# A nanobody against a PaaI family thioesterase

Target, a PaaI family thioesterase from a Nitrospinota bacterium: MSRSWTREEVERVFQARWQGNFNDLLGFEVLEAAEGFARVAMPVEPRLHQPFGIVHGGALASLADTVGGVGSFVSHPVGTELVTVEMKINFVRPVKEGTLVGEAKALHLGRKTSVWEIRILDDAERLICFASATYMVIKEA

Starting nanobody, numbered sequentially along its chain: QVQLVESGGALVQPGGSLRLSCAASGFTIISALVRWYRQAPGKEREWVAGMSAAGDKISYEDSVKGRFTISRDDARNTVYLQMNSLKPEDTAVYYCNVQTGNKYWGQGTQVTVSS

Structure prediction before any mutation:
Amino acid sequence: MSRSWTREEVERVFQARWQGNFNDLLGFEVLEAAEGFARVAMPVEPRLHQPFGIVHGGALASLADTVGGVGSFVSHPVGTELVTVEMKINFVRPVKEGTLVGEAKALHLGRKTSVWEIRILDDAERLICFASATYMVIKEA
Amino acid sequence: QVQLVESGGALVQPGGSLRLSCAASGFTIISALVRWYRQAPGKEREWVAGMSAAGDKISYEDSVKGRFTISRDDARNTVYLQMNSLKPEDTAVYYCNVQTGNKYWGQGTQVTVSS
Repeated sequence: MSRSWTREEVERVFQARWQGNFNDLLGFEVLEAAEGFARVAMPVEPRLHQPFGIVHGGALASLADTVGGVGSFVSHPVGTELVTVEMKINFVRPVKEGTLVGEAKALHLGRKTSVWEIRILDDAERLICFASATYMVIKEA
Repeated sequence: QVQLVESGGALVQPGGSLRLSCAASGFTIISALVRWYRQAPGKEREWVAGMSAAGDKISYEDSVKGRFTISRDDARNTVYLQMNSLKPEDTAVYYCNVQTGNKYWGQGTQVTVSS
């Protein structure tokens, strides 16, 4: 991909549309979006903890799915509708605070499907999660 | 040409206060994830404070909570760390980090808390 989306594009297409929904509830912030690549932050707040005081695996899985989804979305014409088909995630390291950053890099960008490698990193750049995900076009633009 | 420059590090007595600044040039901090780190001699660099890209969610490492305050001034393209009630264990080189699509680091500023 030769161009990252501008802050205005990211705000209009992602942040504004996320108001009041699950992505907003989890506090996701798009840092970068480009064909084949995305970064999304998740600031940790107590509501994201599981009962033992570390970030809930479901919140981590949601971040992984979302960053792959952002990357997939911007890698197709605007108006394309996509769904997650499959995701596998390994929870490598616990984390309880700070801001997590998910990075998605495309391994395959097809017309109907895309496959993504996803890493979630903490403030010290330690690997928290590794995931792969497959997204599928269900309606072309 | 992209640059982060920290300033404000000094020698202070225990109980004193300092305000660190981190001025960005060559890029904007608007909608950037901003963090402060510190590294004491012989120790790993550790996260101290962070502010979300929207600026509305702030977090602190437990040992500084209530004493340190992170802030940003988008108009001046500058990040701040107000440090109050300083202790000898706060002695470290303090670094600011700004993450947009890339991560940018400053060169660090020395804070020394000693009698």

The structures here are computed, so every effect on binding is a prediction rather than a measurement.

## CDR2 and target Glu29

Imagine a variant that differs from the starting binder, our first reference, only by alanine 53 to histidine. How would its affinity compare?

Result: Lower predicted affinity. In CDR2, Ala53 rests against target Glu29 and hydrogen-bonds to it through the backbone. With histidine there is no reliable pose, perhaps because the rigid ring fits poorly there.

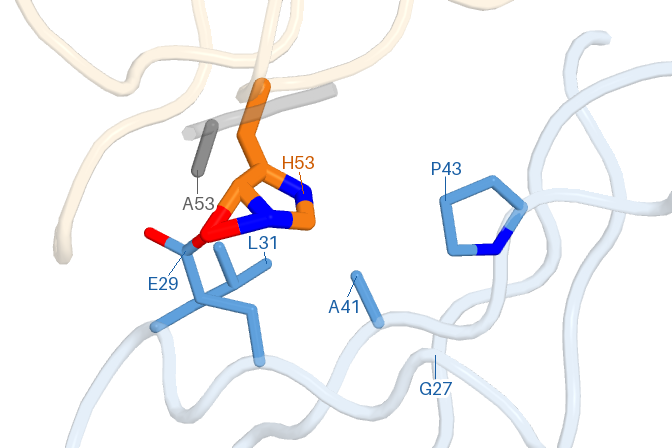
Alanine 53 to histidine, with the old side chain gray, the new one orange, and target residues including Glu29 and Leu31 blue. The close-ups each come from a single predicted structure, whose polar contacts are dashed; a bond that most other predictions lack is treated as absent in the text.

What is the binding outcome of alanine 54 to lysine?

Result: A predicted improvement. Lys54 keeps alanine's backbone hydrogen bond to target Glu29 and also lies against that residue. A long, positive side chain plausibly suits this acidic neighbor. This variant becomes the reference.

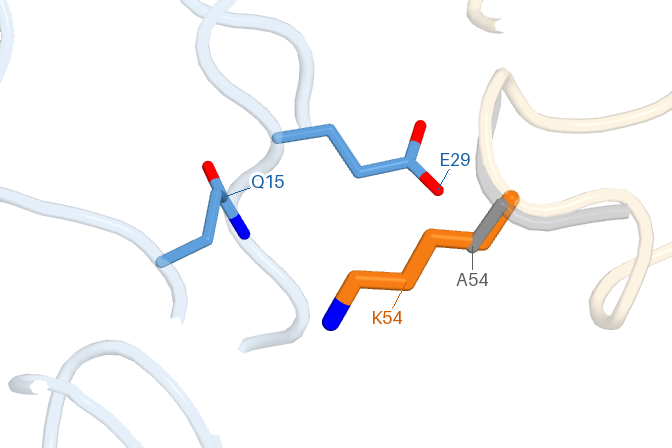
Alanine 54 to lysine, with target Gln15 and Glu29.

## The loops around target Leu31 and Pro43

Would alanine 53 to valine, with glutamine 99 to tryptophan, make a stronger or weaker candidate?

Result: Much weaker, the prediction suggests. In the reference, Ala53 meets target Glu29, and Gln99 of CDR3 leans on target Leu31. The variant cannot be placed with confidence. Both changes add bulk, and this pair alone cannot show which is responsible.

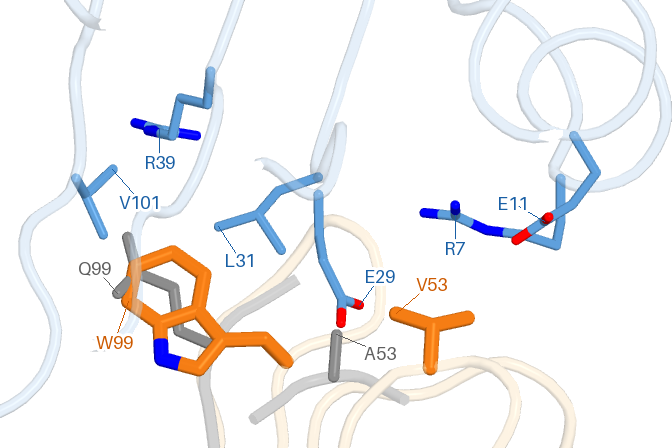
Alanine 53 to valine and glutamine 99 to tryptophan, with target Glu29, Leu31 and Arg39.

Is binding lower or higher after serine 52 to arginine and glutamine 99 to phenylalanine?

Result: Far lower, as modeled. The small Ser52 sits against target Pro43, and Gln99 against target Leu31. Either larger replacement could crowd the interface, but no dependable pose emerges to confirm that.

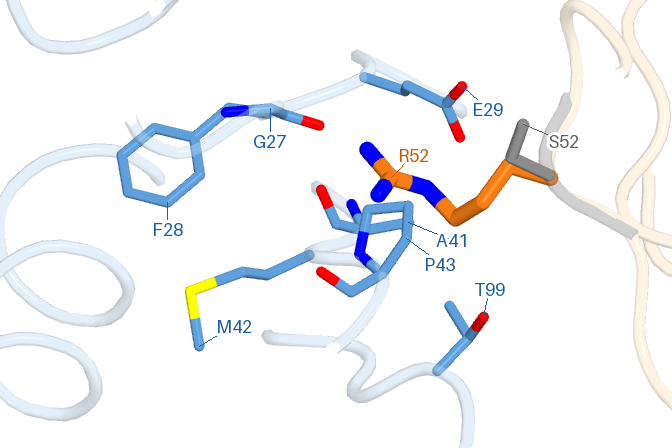
Serine 52 to arginine, laid onto the earlier pose near target Glu29 and Pro43.

Is it true that serine 31 to asparagine, with leucine 33 to methionine, would leave binding unaffected?

Result: No, predicted binding drops sharply. In CDR1, Ser31 touches target Arg7, while Leu33 nestles against target Leu31, Ala41 and Thr99. The variant's placement is uncertain. Both changes roughly preserve polarity, which suggests that shape matters at one or both sites.

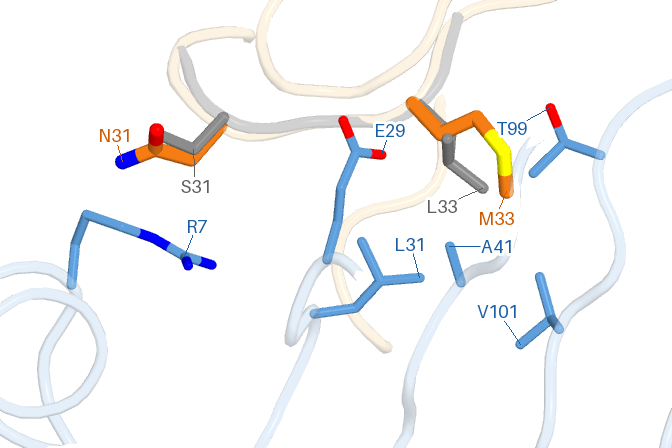
Serine 31 to asparagine and leucine 33 to methionine, laid onto the earlier pose near target Arg7, Leu31 and Thr99.

Is the variant with valine 34 to serine and glutamine 99 to phenylalanine better, worse or tied?

Result: Far worse in the prediction, with no convincing pose. Binder Val34 has no steady target contact, so serine might instead unsettle the nanobody's core. Phenylalanine again replaces the glutamine beside target Leu31, making an aromatic ring there a suspect, though it has not been tested alone.

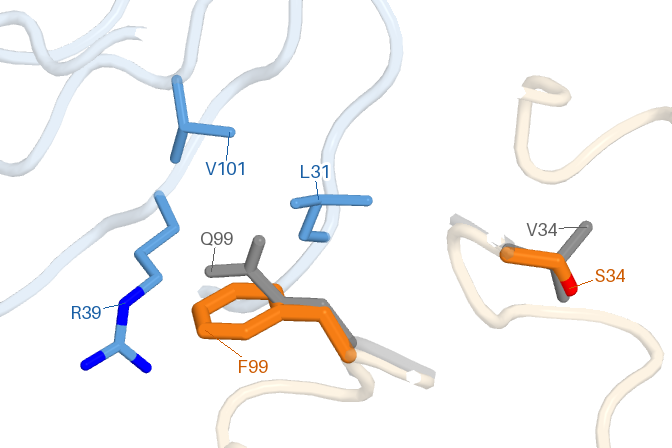
Valine 34 to serine and glutamine 99 to phenylalanine, laid onto the earlier pose near target Leu31, Arg39 and Val101.

Suppose the only change is alanine 53 to valine. How would affinity compare with the reference?

Result: Predicted affinity is roughly unchanged, and alanine stays. Val53 preserves both the backbone hydrogen bond and the packing with target Glu29. Since valine is tolerated, the earlier loss with tryptophan at binder position 99 probably comes from the tryptophan, alone or in combination.

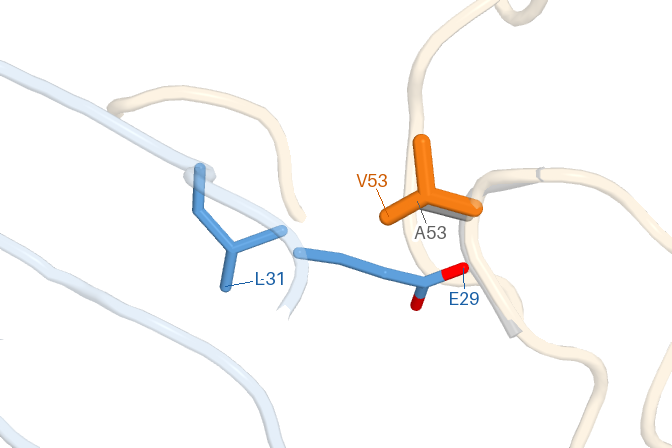
Alanine 53 to valine, with target Glu29 and Leu31.

What happens to binding with serine 52 to alanine and lysine 57 to glutamate?

Result: A large predicted reduction. Both original residues touch target Pro43, and Lys57 also lies along target Glu45, forming a salt bridge. The variant finds no clear placement. Repulsion between the two glutamates is a likely cause, although losing the serine hydroxyl may contribute.

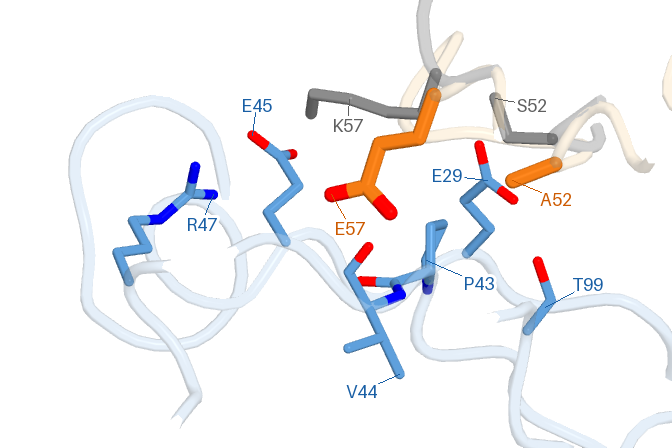
Serine 52 to alanine and lysine 57 to glutamate, laid onto the earlier pose near target Pro43 and Glu45.

Would glutamine 99 to leucine, with threonine 100 to glycine, give a stronger or weaker candidate?

Result: Stronger, by prediction. Where Gln99 meets only target Leu31, Leu99 also reaches target Arg39 and Val101. Thr100 merely grazes target Leu31, whereas Gly100 makes a backbone hydrogen bond to target Arg39. Leucine may suit this partly nonpolar patch while glycine lets the loop adjust, but their effects cannot be separated. Both enter the reference.

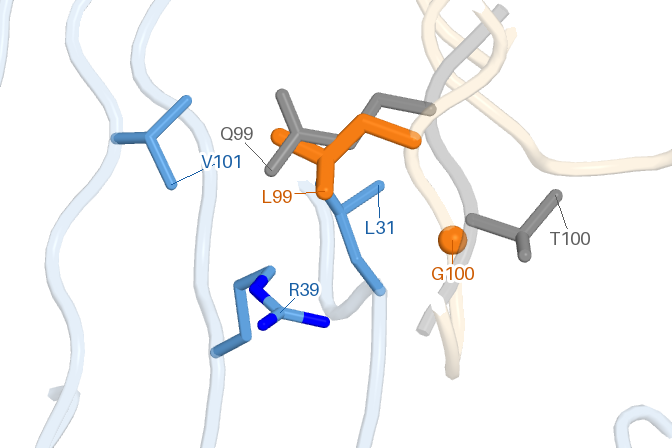
Glutamine 99 to leucine and threonine 100 to glycine, with target Leu31, Arg39 and Val101.

## Charged contacts and their neighbors

Is binding lower or higher after arginine 35 to asparagine and lysine 103 to tryptophan?

Result: Predicted binding is much lower. Arg35 forms a salt bridge with target Asp123, and Lys103 with target Glu125. Neutral replacements cannot keep these charge pairs, which may explain why no trustworthy pose appears.

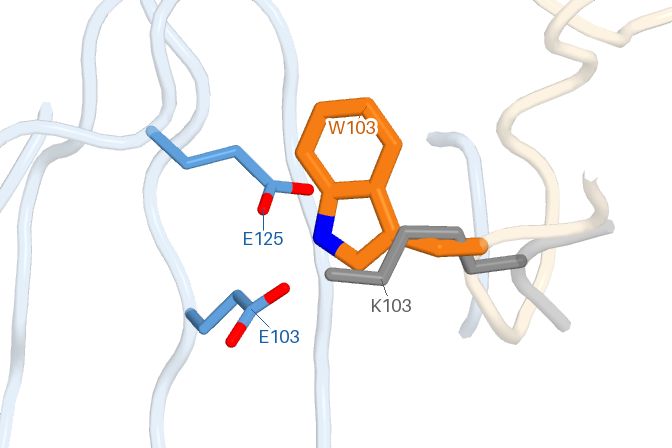
Lysine 103 to tryptophan, laid onto the earlier pose near target Glu103 and Glu125.

Would alanine 53 to arginine, with serine 59 to asparagine, leave binding unaffected?

Result: No, binding is expected to drop. Arg53 keeps the backbone bond to target Glu29 and gains a salt bridge to target Glu11, but loses alanine's packing and approaches the positive target Arg7. Binder Lys54 also loses its backbone bond to Glu29. Asn59 settles against target Gly98, which serine only brushes. The costs apparently outweigh the added contacts.

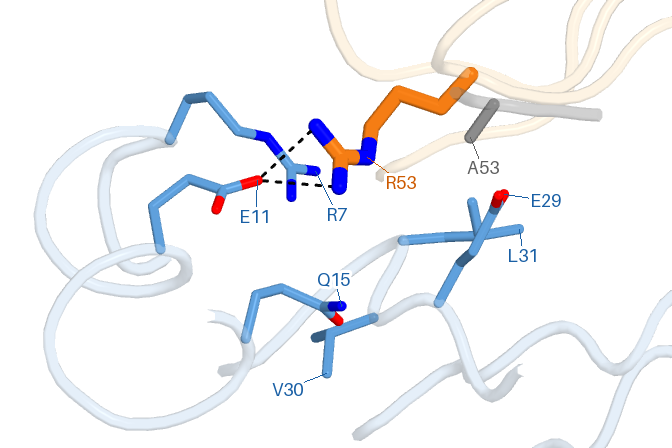
Alanine 53 to arginine, with target Arg7, Glu11 and Glu29.

Better, worse or tie: how does isoleucine 30 to tryptophan, with asparagine 102 to aspartate, fare?

Result: Worse, as computed. Neither residue at binder position 30 contacts the target steadily, and position 102 trades a glancing contact with target Arg39 for one with target Glu32. Elsewhere, binder Arg35 gains packing against target Asp123, while Ala53 loses it against target Glu29. These shifts do not clearly explain the loss.

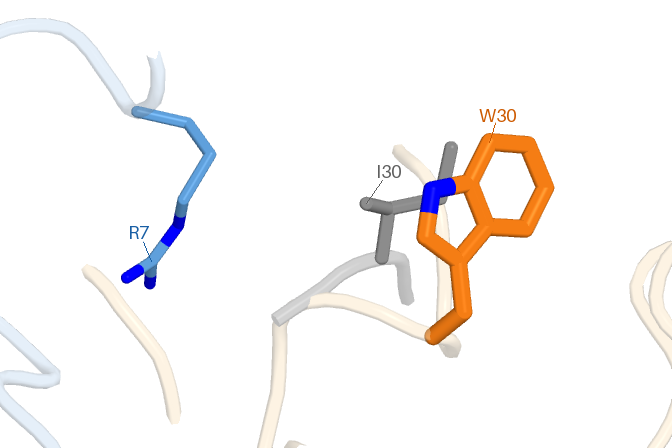
Isoleucine 30 to tryptophan, with target Arg7.

## Around target Thr99, Glu29 and Arg39

Imagine changing only leucine 33 to threonine. How would affinity compare?

Result: Far lower predicted affinity. Leu33 rests on target Thr99 in the reference, and the variant has no well-defined pose. Shorter and more polar, threonine probably cannot supply leucine's nonpolar packing.

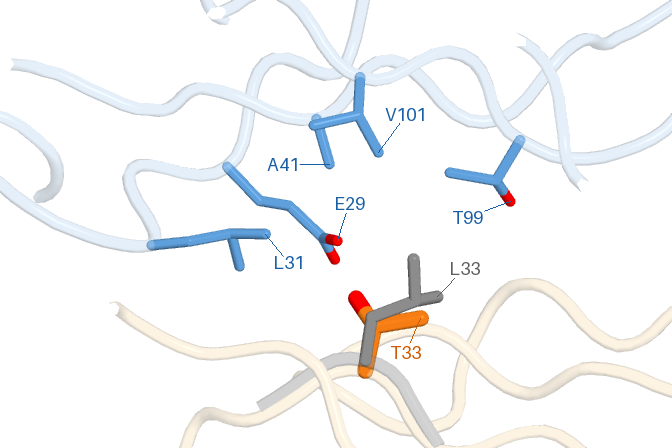
Leucine 33 to threonine, laid onto the earlier pose near target Leu31, Ala41 and Thr99.

What is the outcome of lysine 54 to glutamine with glycine 101 to aspartate?

Result: A large reduction in predicted binding. Lys54 lies against target Glu29 and bonds to it through the backbone, while Gly101 has a backbone bond to target Arg39. The variant's pose is unresolved. Both changes make the binder more negative, which may suit this largely acidic surface poorly.

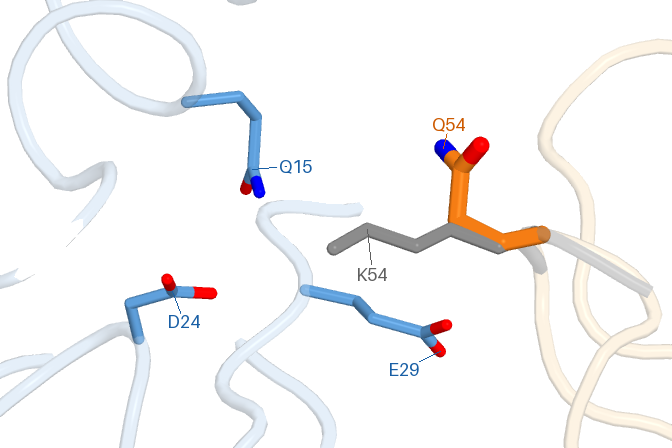
Lysine 54 to glutamine, laid onto the earlier pose near target Gln15, Asp24 and Glu29.

Would isoleucine 58 to lysine, with glycine 101 to alanine, make a stronger or weaker candidate?

Result: Stronger, the prediction indicates. Binder position 58 has no steady target contact before or after, and Ala101 keeps glycine's backbone bond to target Arg39. These contacts do not explain the gain, though added positive charge might help. Both changes are kept.

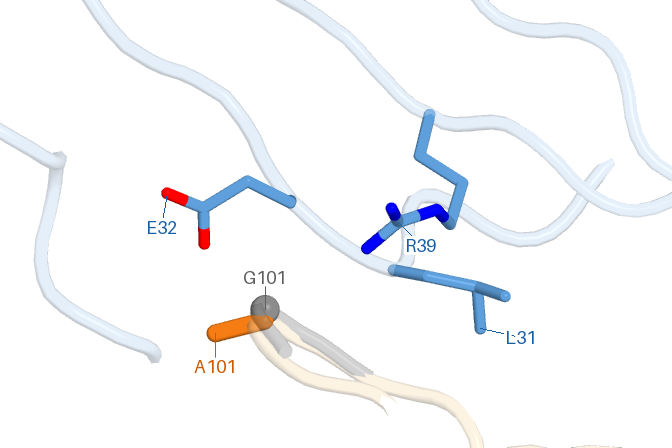
Glycine 101 to alanine, with target Leu31, Glu32 and Arg39.

## The whole interface

The best design overall: QVQLVESGGALVQPGGSLRLSCAASGFTIISALVRWYRQAPGKEREWVAGMSAKGDKKSYEDSVKGRFTISRDDARNTVYLQMNSLKPEDTAVYYCNVLGANKYWGQGTQVTVSS

It carries alanine 54 to lysine, isoleucine 58 to lysine, glutamine 99 to leucine, threonine 100 to glycine and glycine 101 to alanine. It is predicted to bind far better than the start, with moderate confidence in the modeled interface.

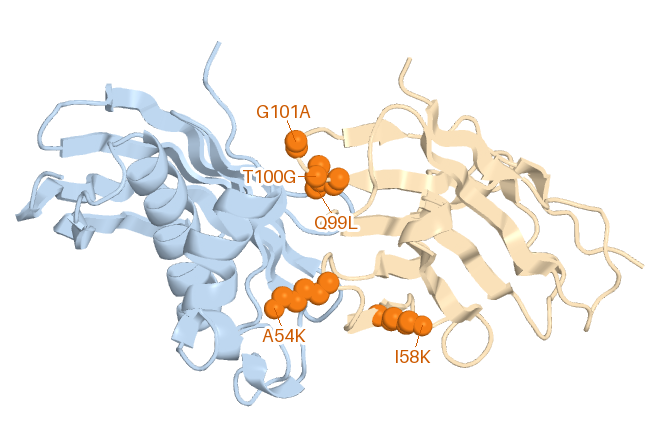
The final complex, with the target pale blue, the binder pale orange and side chains that differ from the start as orange spheres.

The predictions favor positive side chains facing the target's acids: binder Arg35, Lys57, Lys65 and Lys103 pair with target Asp123, Glu45, Glu97 and Glu125, respectively. The binder's framework residues Tyr37 and Trp47, never varied, also meet Asp123.

For packing, they favor leucine at binder positions 33 and 99. Backbone bonds hold target Glu29, with alanine or valine at binder position 53 and lysine at 54, and target Arg39, with binder Gly100 and Ala101.

They disfavor histidine at binder position 53 and threonine at 33. With less certainty, because the changes come in pairs, they also argue against aromatic rings at 99, replacing Ser52, adding acidic residues and removing the positive partners of existing salt bridges.